The target is a DUF427 domain-containing protein from Pseudomonadota.

Target sequence: MTHTAIWHGKVIAASDRTLEVGGYVYFPRESVQMELLTASARTADDLKCPHGVRFYDLADGGAVSKRAAWSYEAPQPAMKPVDHWIGFWEDVEIK

Starting nanobody, numbered sequentially: DVQLQASGGGSVQAGGSLRLSCVASQNIYSLRAIGWYRQVPGSQRERVALIFLDGPYYAGSVEGRFTISRDNAKNSIYLQMNNLKPEDSAVYYCRAYRNRSYWGQGTQVTVSS

Co-folded model of the target and the binder:
Amino acid sequence: MTHTAIWHGKVIAASDRTLEVGGYVYFPRESVQMELLTASARTADDLKCPHGVRFYDLADGGAVSKRAAWSYEAPQPAMKPVDHWIGFWEDVEIK
Amino acid sequence: DVQLQASGGGSVQAGGSLRLSCVASQNIYSLRAIGWYRQVPGSQRERVALIFLDGPYYAGSVEGRFTISRDNAKNSIYLQMNNLKPEDSAVYYCRAYRNRSYWGQGTQVTVSS
Repeated sequence: MTHTAIWHGKVIAASDRTLEVGGYVYFPRESVQMELLTASARTADDLKCPHGVRFYDLADGGAVSKRAAWSYEAPQPAMKPVDHWIGFWEDVEIK
Repeated sequence: DVQLQASGGGSVQAGGSLRLSCVASQNIYSLRAIGWYRQVPGSQRERVALIFLDGPYYAGSVEGRFTISRDNAKNSIYLQMNNLKPEDSAVYYCRAYRNRSYWGQGTQVTVSS
């Protein structure tokens, strides 16, 4: 599938190899400007996730969007197709 | 665009209950995150309850007292608020995410001691 992720007017990911799993769009990690992502502090709810969810903050200059991206980093079989791929939400637009 | 209409706010005595409703202009089965946020004057808007990924997720201050739910047939999102406290007083906003975030206009909740 083909998608572009836009954050504060900036293209932060673009790929023709995206997947939709469970109704969410996932970008291959190599298609993402990972330098804009910093691992978020883990919460108790994050630790309960059976797929090893890791949330990321987006930051660029003075703009910060906390927990606006996520990745399954120890997925069970249902999420294995998107192992370490990046999903976006919050103030990110996916086209 | 998704339009959201929030309702069900009002005044209630501490210990009381309210049920907030939010009706979406499109089928909510295509919405991938659905939640309630609240704001008091002078503070940032805070997440109260969210259906997202494996959720629901709740703020610690409301866990056990508030319940978020959805009814796809009615294009509606609900927040059942029980055992209300004065510190729950705020403007409550519903939010939906499909490919971007959409916000409802607020509904006021006032809890008297």

All structures and binding effects described here come from computation, not experiment.

## Candidate 1

A33R/L53S/Y57W is predicted to impair binding severely, and no reliable pose emerges. In the starting binder, A33 lies against target W89, L53 against target Y24, F55 and W70, and Y57 against target D45. Arginine may crowd W89, and serine may leave the aromatic residues poorly covered.

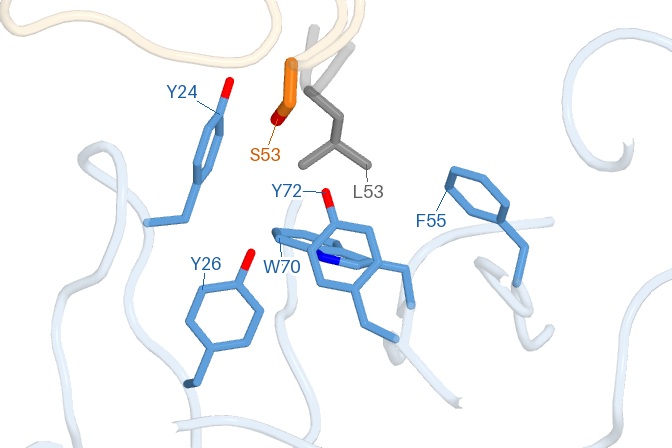
L53S laid onto the earlier pose near target Y24, F55 and W70, with the old side chain gray, the new one orange and target residues blue. These views use one predicted model apiece and draw its polar contacts as dashes; the text counts only contacts that most of the models share.

## Candidate 2

With L50A/F52L in CDR2, predicted binding is improved, making this the current lead. Binder A50 still meets target W89, while L52 keeps target F55 and W89 but gives up Y24 and W70. New hydrogen bonds link binder Y37 to target E90 and the binder Y58 backbone to target D45, suggesting that smaller side chains let the surfaces settle closer.

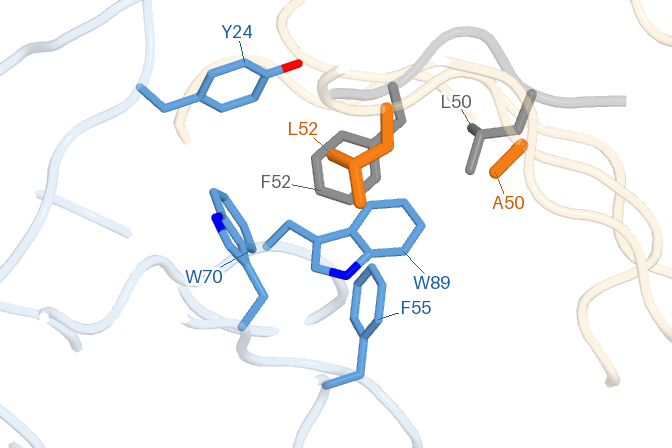
L50A/F52L beside target Y24, F55, W70 and W89.

## Candidate 3

R32K/P56V sharply reduces predicted binding and leaves the pose uncertain. In the lead, CDR1 residue R32 forms a salt bridge with target E20 and hydrogen bonds with G23 and Y24, whereas binder P56 only grazes target D45. Lysine keeps the charge but may not match arginine's hydrogen bonding, and losing proline could alter CDR2.

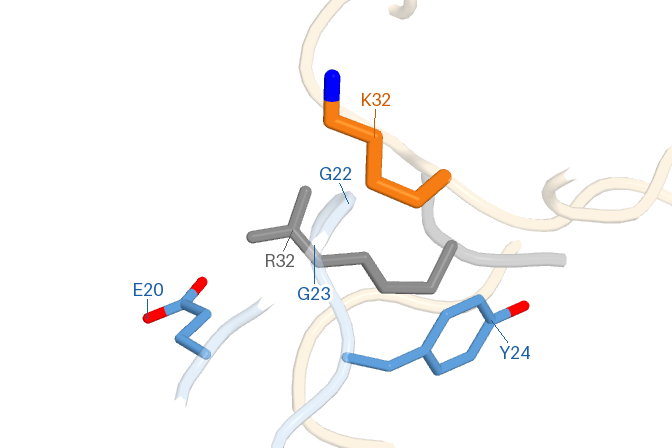
R32K near target E20, G23 and Y24.

## Candidate 4

Predicted binding is greatly reduced by A33V/L52E, with no dependable pose. Both original residues contact target W89, and L52 also meets target F55. Burying a carboxylate among these rings is probably costly, and valine may add crowding.

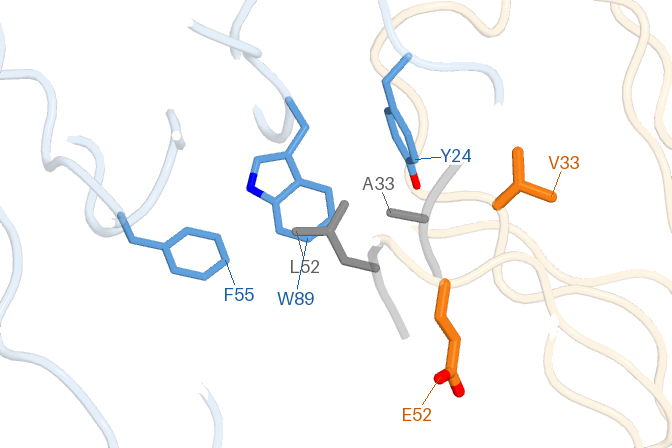
A33V/L52E with target Y24, F55 and W89.

## Candidate 5

L53F/Y97D is predicted to impair binding heavily, and the binder cannot be placed reliably. In the lead, L53 rests on target Y24 and W70, while CDR3 residue Y97 covers target W89 and E90 and hydrogen-bonds to the V92 backbone. Aspartate removes that ring and could repel E90.

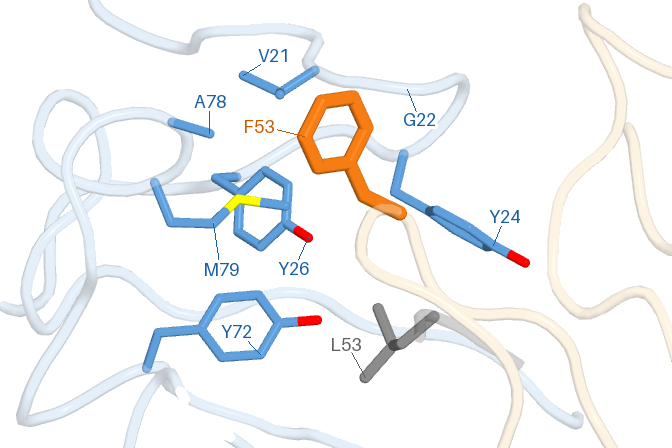
L53F near target Y24, Y26 and Y72.

## Candidate 6

G55M/S101A is predicted to improve binding, and both changes join the current lead. Binder G55 has no stable contact, but methionine reaches target K48 and C49, and binder L52 now meets target W70. This added packing plausibly outweighs the hydrogen bonds lost between binder S101 and target E90 and between binder Y58 and target D45.

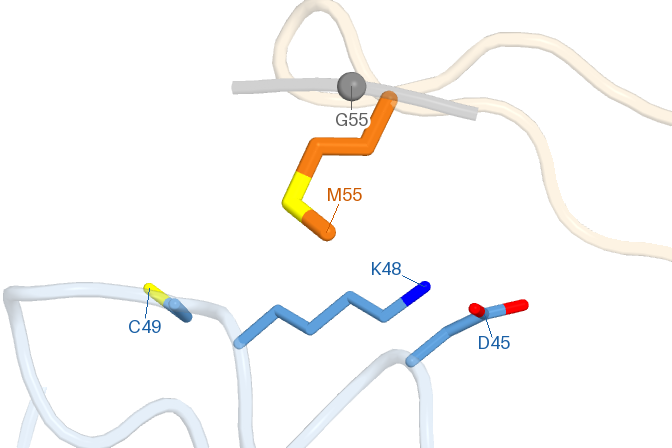
G55M beside target D45, K48 and C49.

## Candidate 7

With A50L/L52F/L53I, predicted binding is much reduced. Binder L50 and F52 recover their starting contacts, but I53 loses target W70 and the backbone hydrogen bond to Y24. Binder R32 also loses its bonds to target E20 and G23. Isoleucine branches close to the backbone and may fit poorly beside the restored bulk.

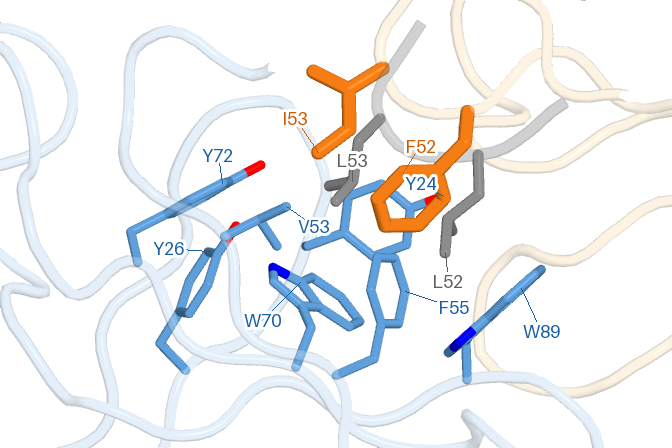
L52F/L53I among target Y24, F55, W70 and W89.

## Candidate 8

L52V/L53F/R95K also greatly reduces predicted binding. The shorter V52 loses target F55 and W70, and F53 keeps its packing but not the backbone hydrogen bond to target Y24. In CDR3, K95 retains the salt bridge to target E90 without arginine's packing or hydrogen bond to its backbone. Side-chain shape seems to matter even when chemical class is preserved.

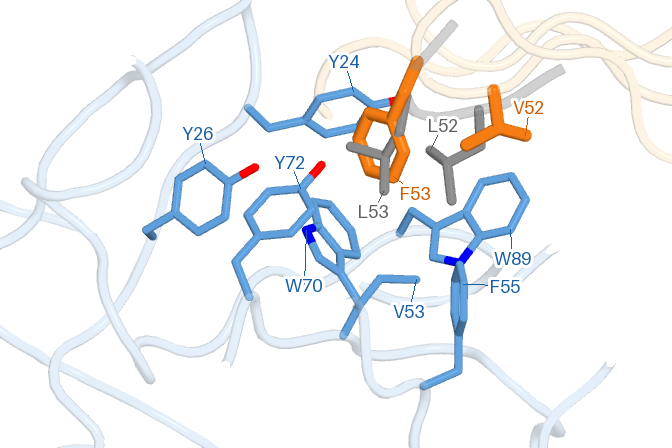
L52V/L53F among target Y24, F55, W70 and W89.

## Candidate 9

L52P/D54G/M55G is predicted to impair binding severely and yields no trustworthy pose. It removes the leucine lying on target F55, W70 and W89 and the methionine on K48 and C49; binder D54 has little contact to lose. A proline and two glycines may also distort and loosen CDR2.

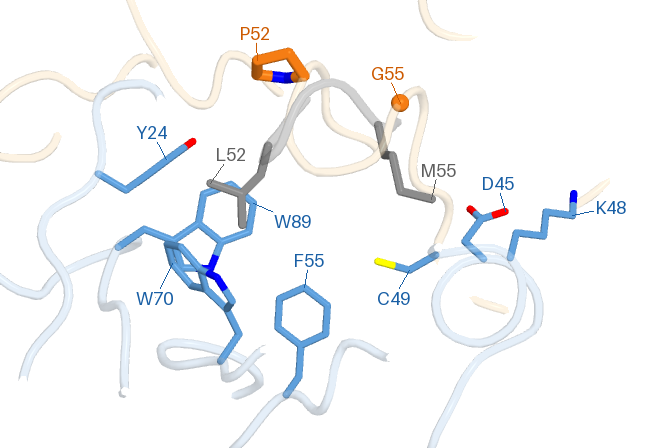
L52P/M55G near target K48, C49, F55 and W89.

## Candidate 10

Predicted binding is strongly reduced with L53D/Y97L. Binder D53 gains a hydrogen bond to target Y72 but leaves W70, L97 makes no lasting contact, and binder R95 loses its salt bridge to target E90. The new polar contact probably cannot offset the lost packing and a charge placed among aromatic rings.

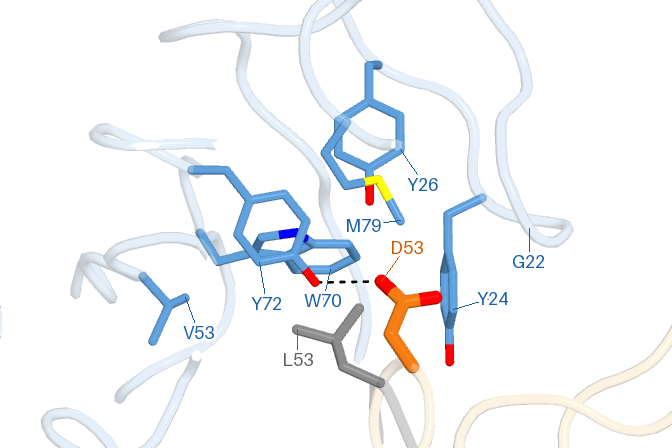
L53D beside target Y24, W70 and Y72.

## Candidate 11

D54T/Y97F causes a large reduction in predicted binding. Binder F97 lies against target W89 and I94 but lacks the hydroxyl that bonds to the V92 backbone, and it no longer covers E90. Position 54 loses only a glancing contact with target Y24. The hydroxyl is a plausible explanation, though threonine could also affect loop shape.

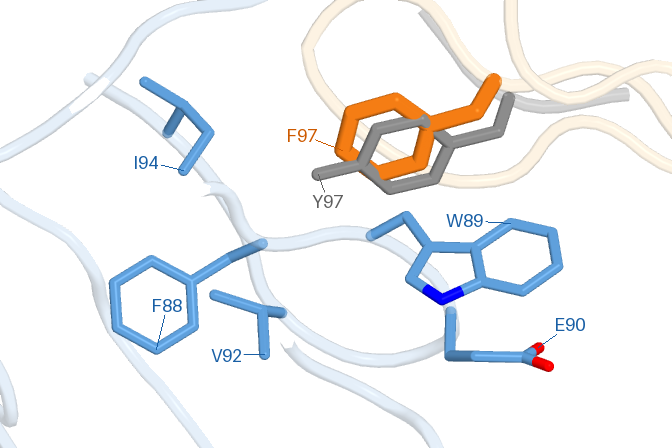
Y97F with target W89, E90, V92 and I94.

## Candidate 12

I28V/A50L/P56L improves predicted binding and becomes the current lead. Contacts at these positions do not explain the gain: V28 has no stable contact, L50 still meets target W89, and L56 only brushes target D45. Nearby, binder R32 trades its bonds to target E20, G23 and Y24 for one to the G22 backbone, and the binder A33 backbone now bonds to Y24. The benefit may be indirect.

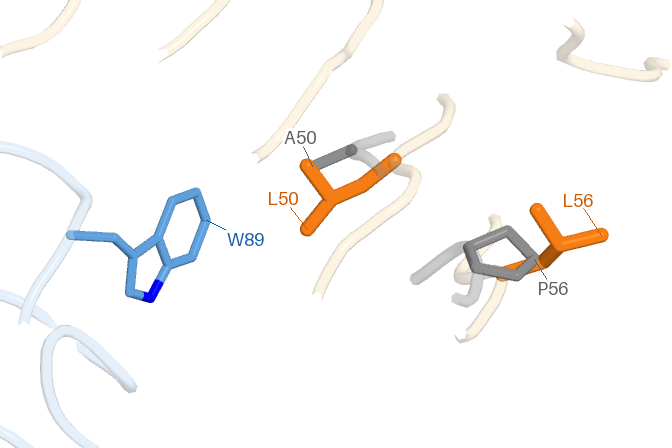
A50L/P56L with target W89.

## Candidate 13

With A33P/Y57K, predicted binding is drastically reduced and the pose is unresolved. Proline lacks an amide hydrogen and may disrupt the backbone bond between binder A33 and target Y24. Lysine replaces a tyrosine that rests on target D45 and hydrogen-bonds to D46, so that fit may be lost despite the complementary charge.

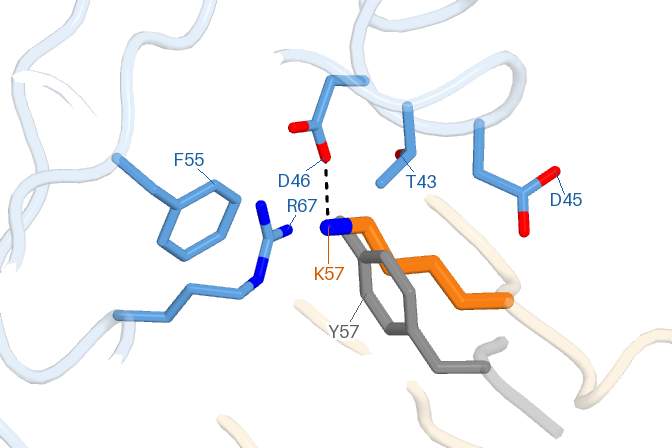
Y57K near target D45, D46 and R67.

## Candidate 14

L52F/Y57R is predicted to impair binding. Binder F52 adds contacts with target Y24 and W70, and R57 forms a salt bridge with target D46. However, R57 also approaches target R67, and binder R95 loses its packing on target E90. Charge repulsion or extra bulk at position 52 may outweigh the gains.

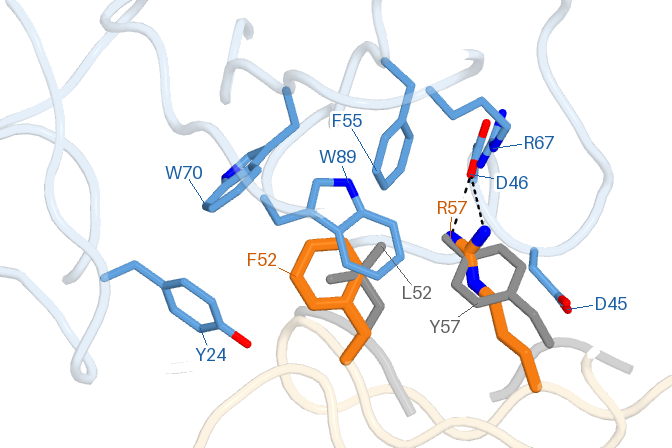
L52F/Y57R with target Y24, D46, R67 and W70.

## Candidate 15

A33Q/Y97Q greatly reduces predicted binding and shifts the binder to a different pose. Both positions give up their packing on target W89, along with the hydrogen bonds to Y24 and V92, and make only marginal contacts. Flexible polar side chains appear to be poor partners for this tryptophan.

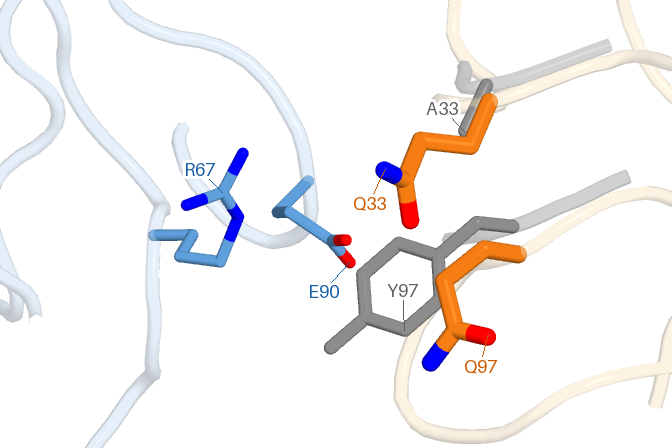
A33Q/Y97Q near target R67 and E90, with the old binder laid onto the new pose.

## Candidate 16

L52P/M55S/Y57R is predicted to impair binding substantially. The lead's contacts from these positions to target F55, W89, C49, D45 and D46 fade or vanish, and binder R95 loosens its hold on target E90. The losses suggest that CDR2 no longer sits closely against the target.

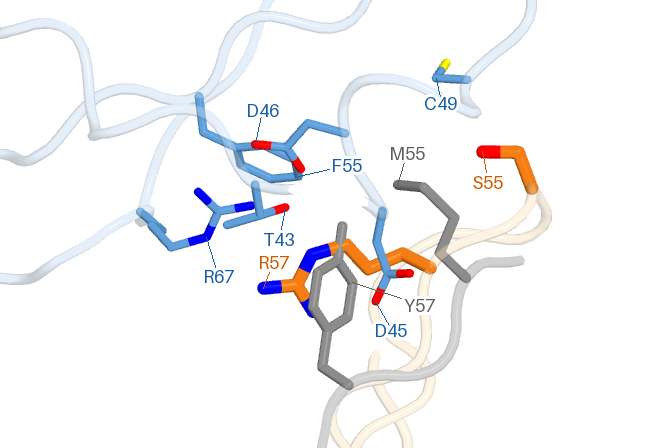
M55S/Y57R near target D45, D46 and C49, with the old binder laid onto the new pose.

## Candidate 17

Predicted binding is reduced with L50I/L52H. Binder I50 keeps target W89, while H52 adds packing on Y24 and W70 and a hydrogen bond to Y24. Binder R95, however, loses its hydrogen bond to the target E90 backbone. That loss, or burial of a polar ring, may cost more than the new contacts provide.

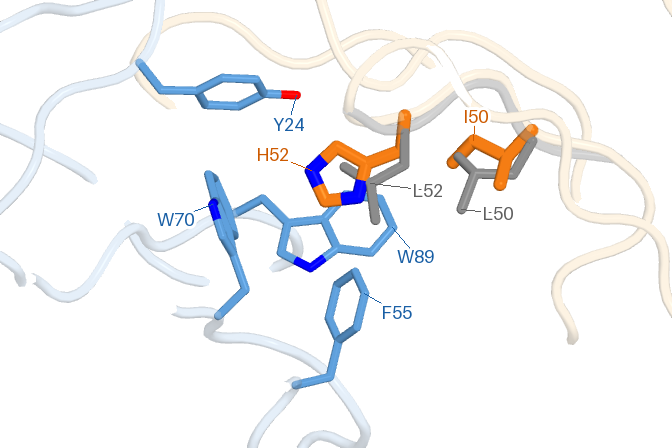
L50I/L52H among target Y24, F55, W70 and W89.

## Overall design and target preferences

Candidate 12 is the best design, with predicted binding greatly improved over the start. It carries I28V/F52L/G55M/P56L/S101A, position 50 having returned to leucine.

Final sequence: DVQLQASGGGSVQAGGSLRLSCVASQNVYSLRAIGWYRQVPGSQRERVALILLDMLYYAGSVEGRFTISRDNAKNSIYLQMNNLKPEDSAVYYCRAYRNRAYWGQGTQVTVSS

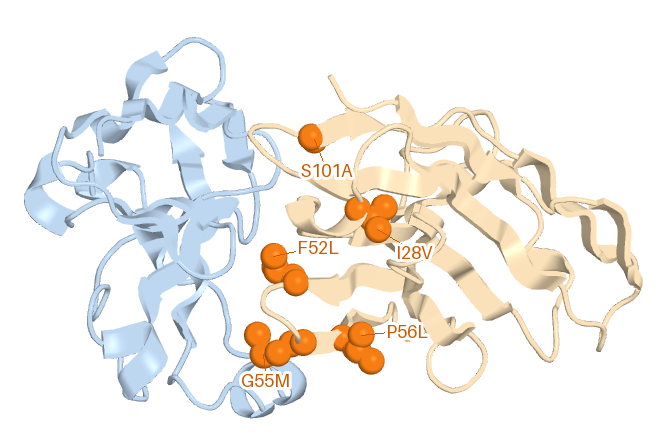
The final complex, with the target pale blue, the binder pale orange and side chains that differ from the start as orange spheres.

The predictions favor nonpolar side chains of moderate size over the target's aromatic patch of Y24, F55, W70 and W89: leucine at binder positions 52 and 53, with alanine at 33 and leucine or alanine at 50. Methionine at binder position 55 extends the packing to target C49. Around this core, they favor keeping binder R32 against target G22 to Y24, binder Y57 against target D45 and D46, binder R95 paired with target E90, and binder Y97 on target W89 with its hydrogen bond to V92.

The predictions disfavor designs with charged or polar residues at binder positions 52 and 53, proline at 33 or 52, larger residues at 33, or replacements for those arginines and tyrosines, even conservative ones. Rings at position 52 reach more of the target, yet designs carrying them fare worse in predicted binding than their leucine counterparts. Every candidate combines changes, so each preference at a single position remains an inference.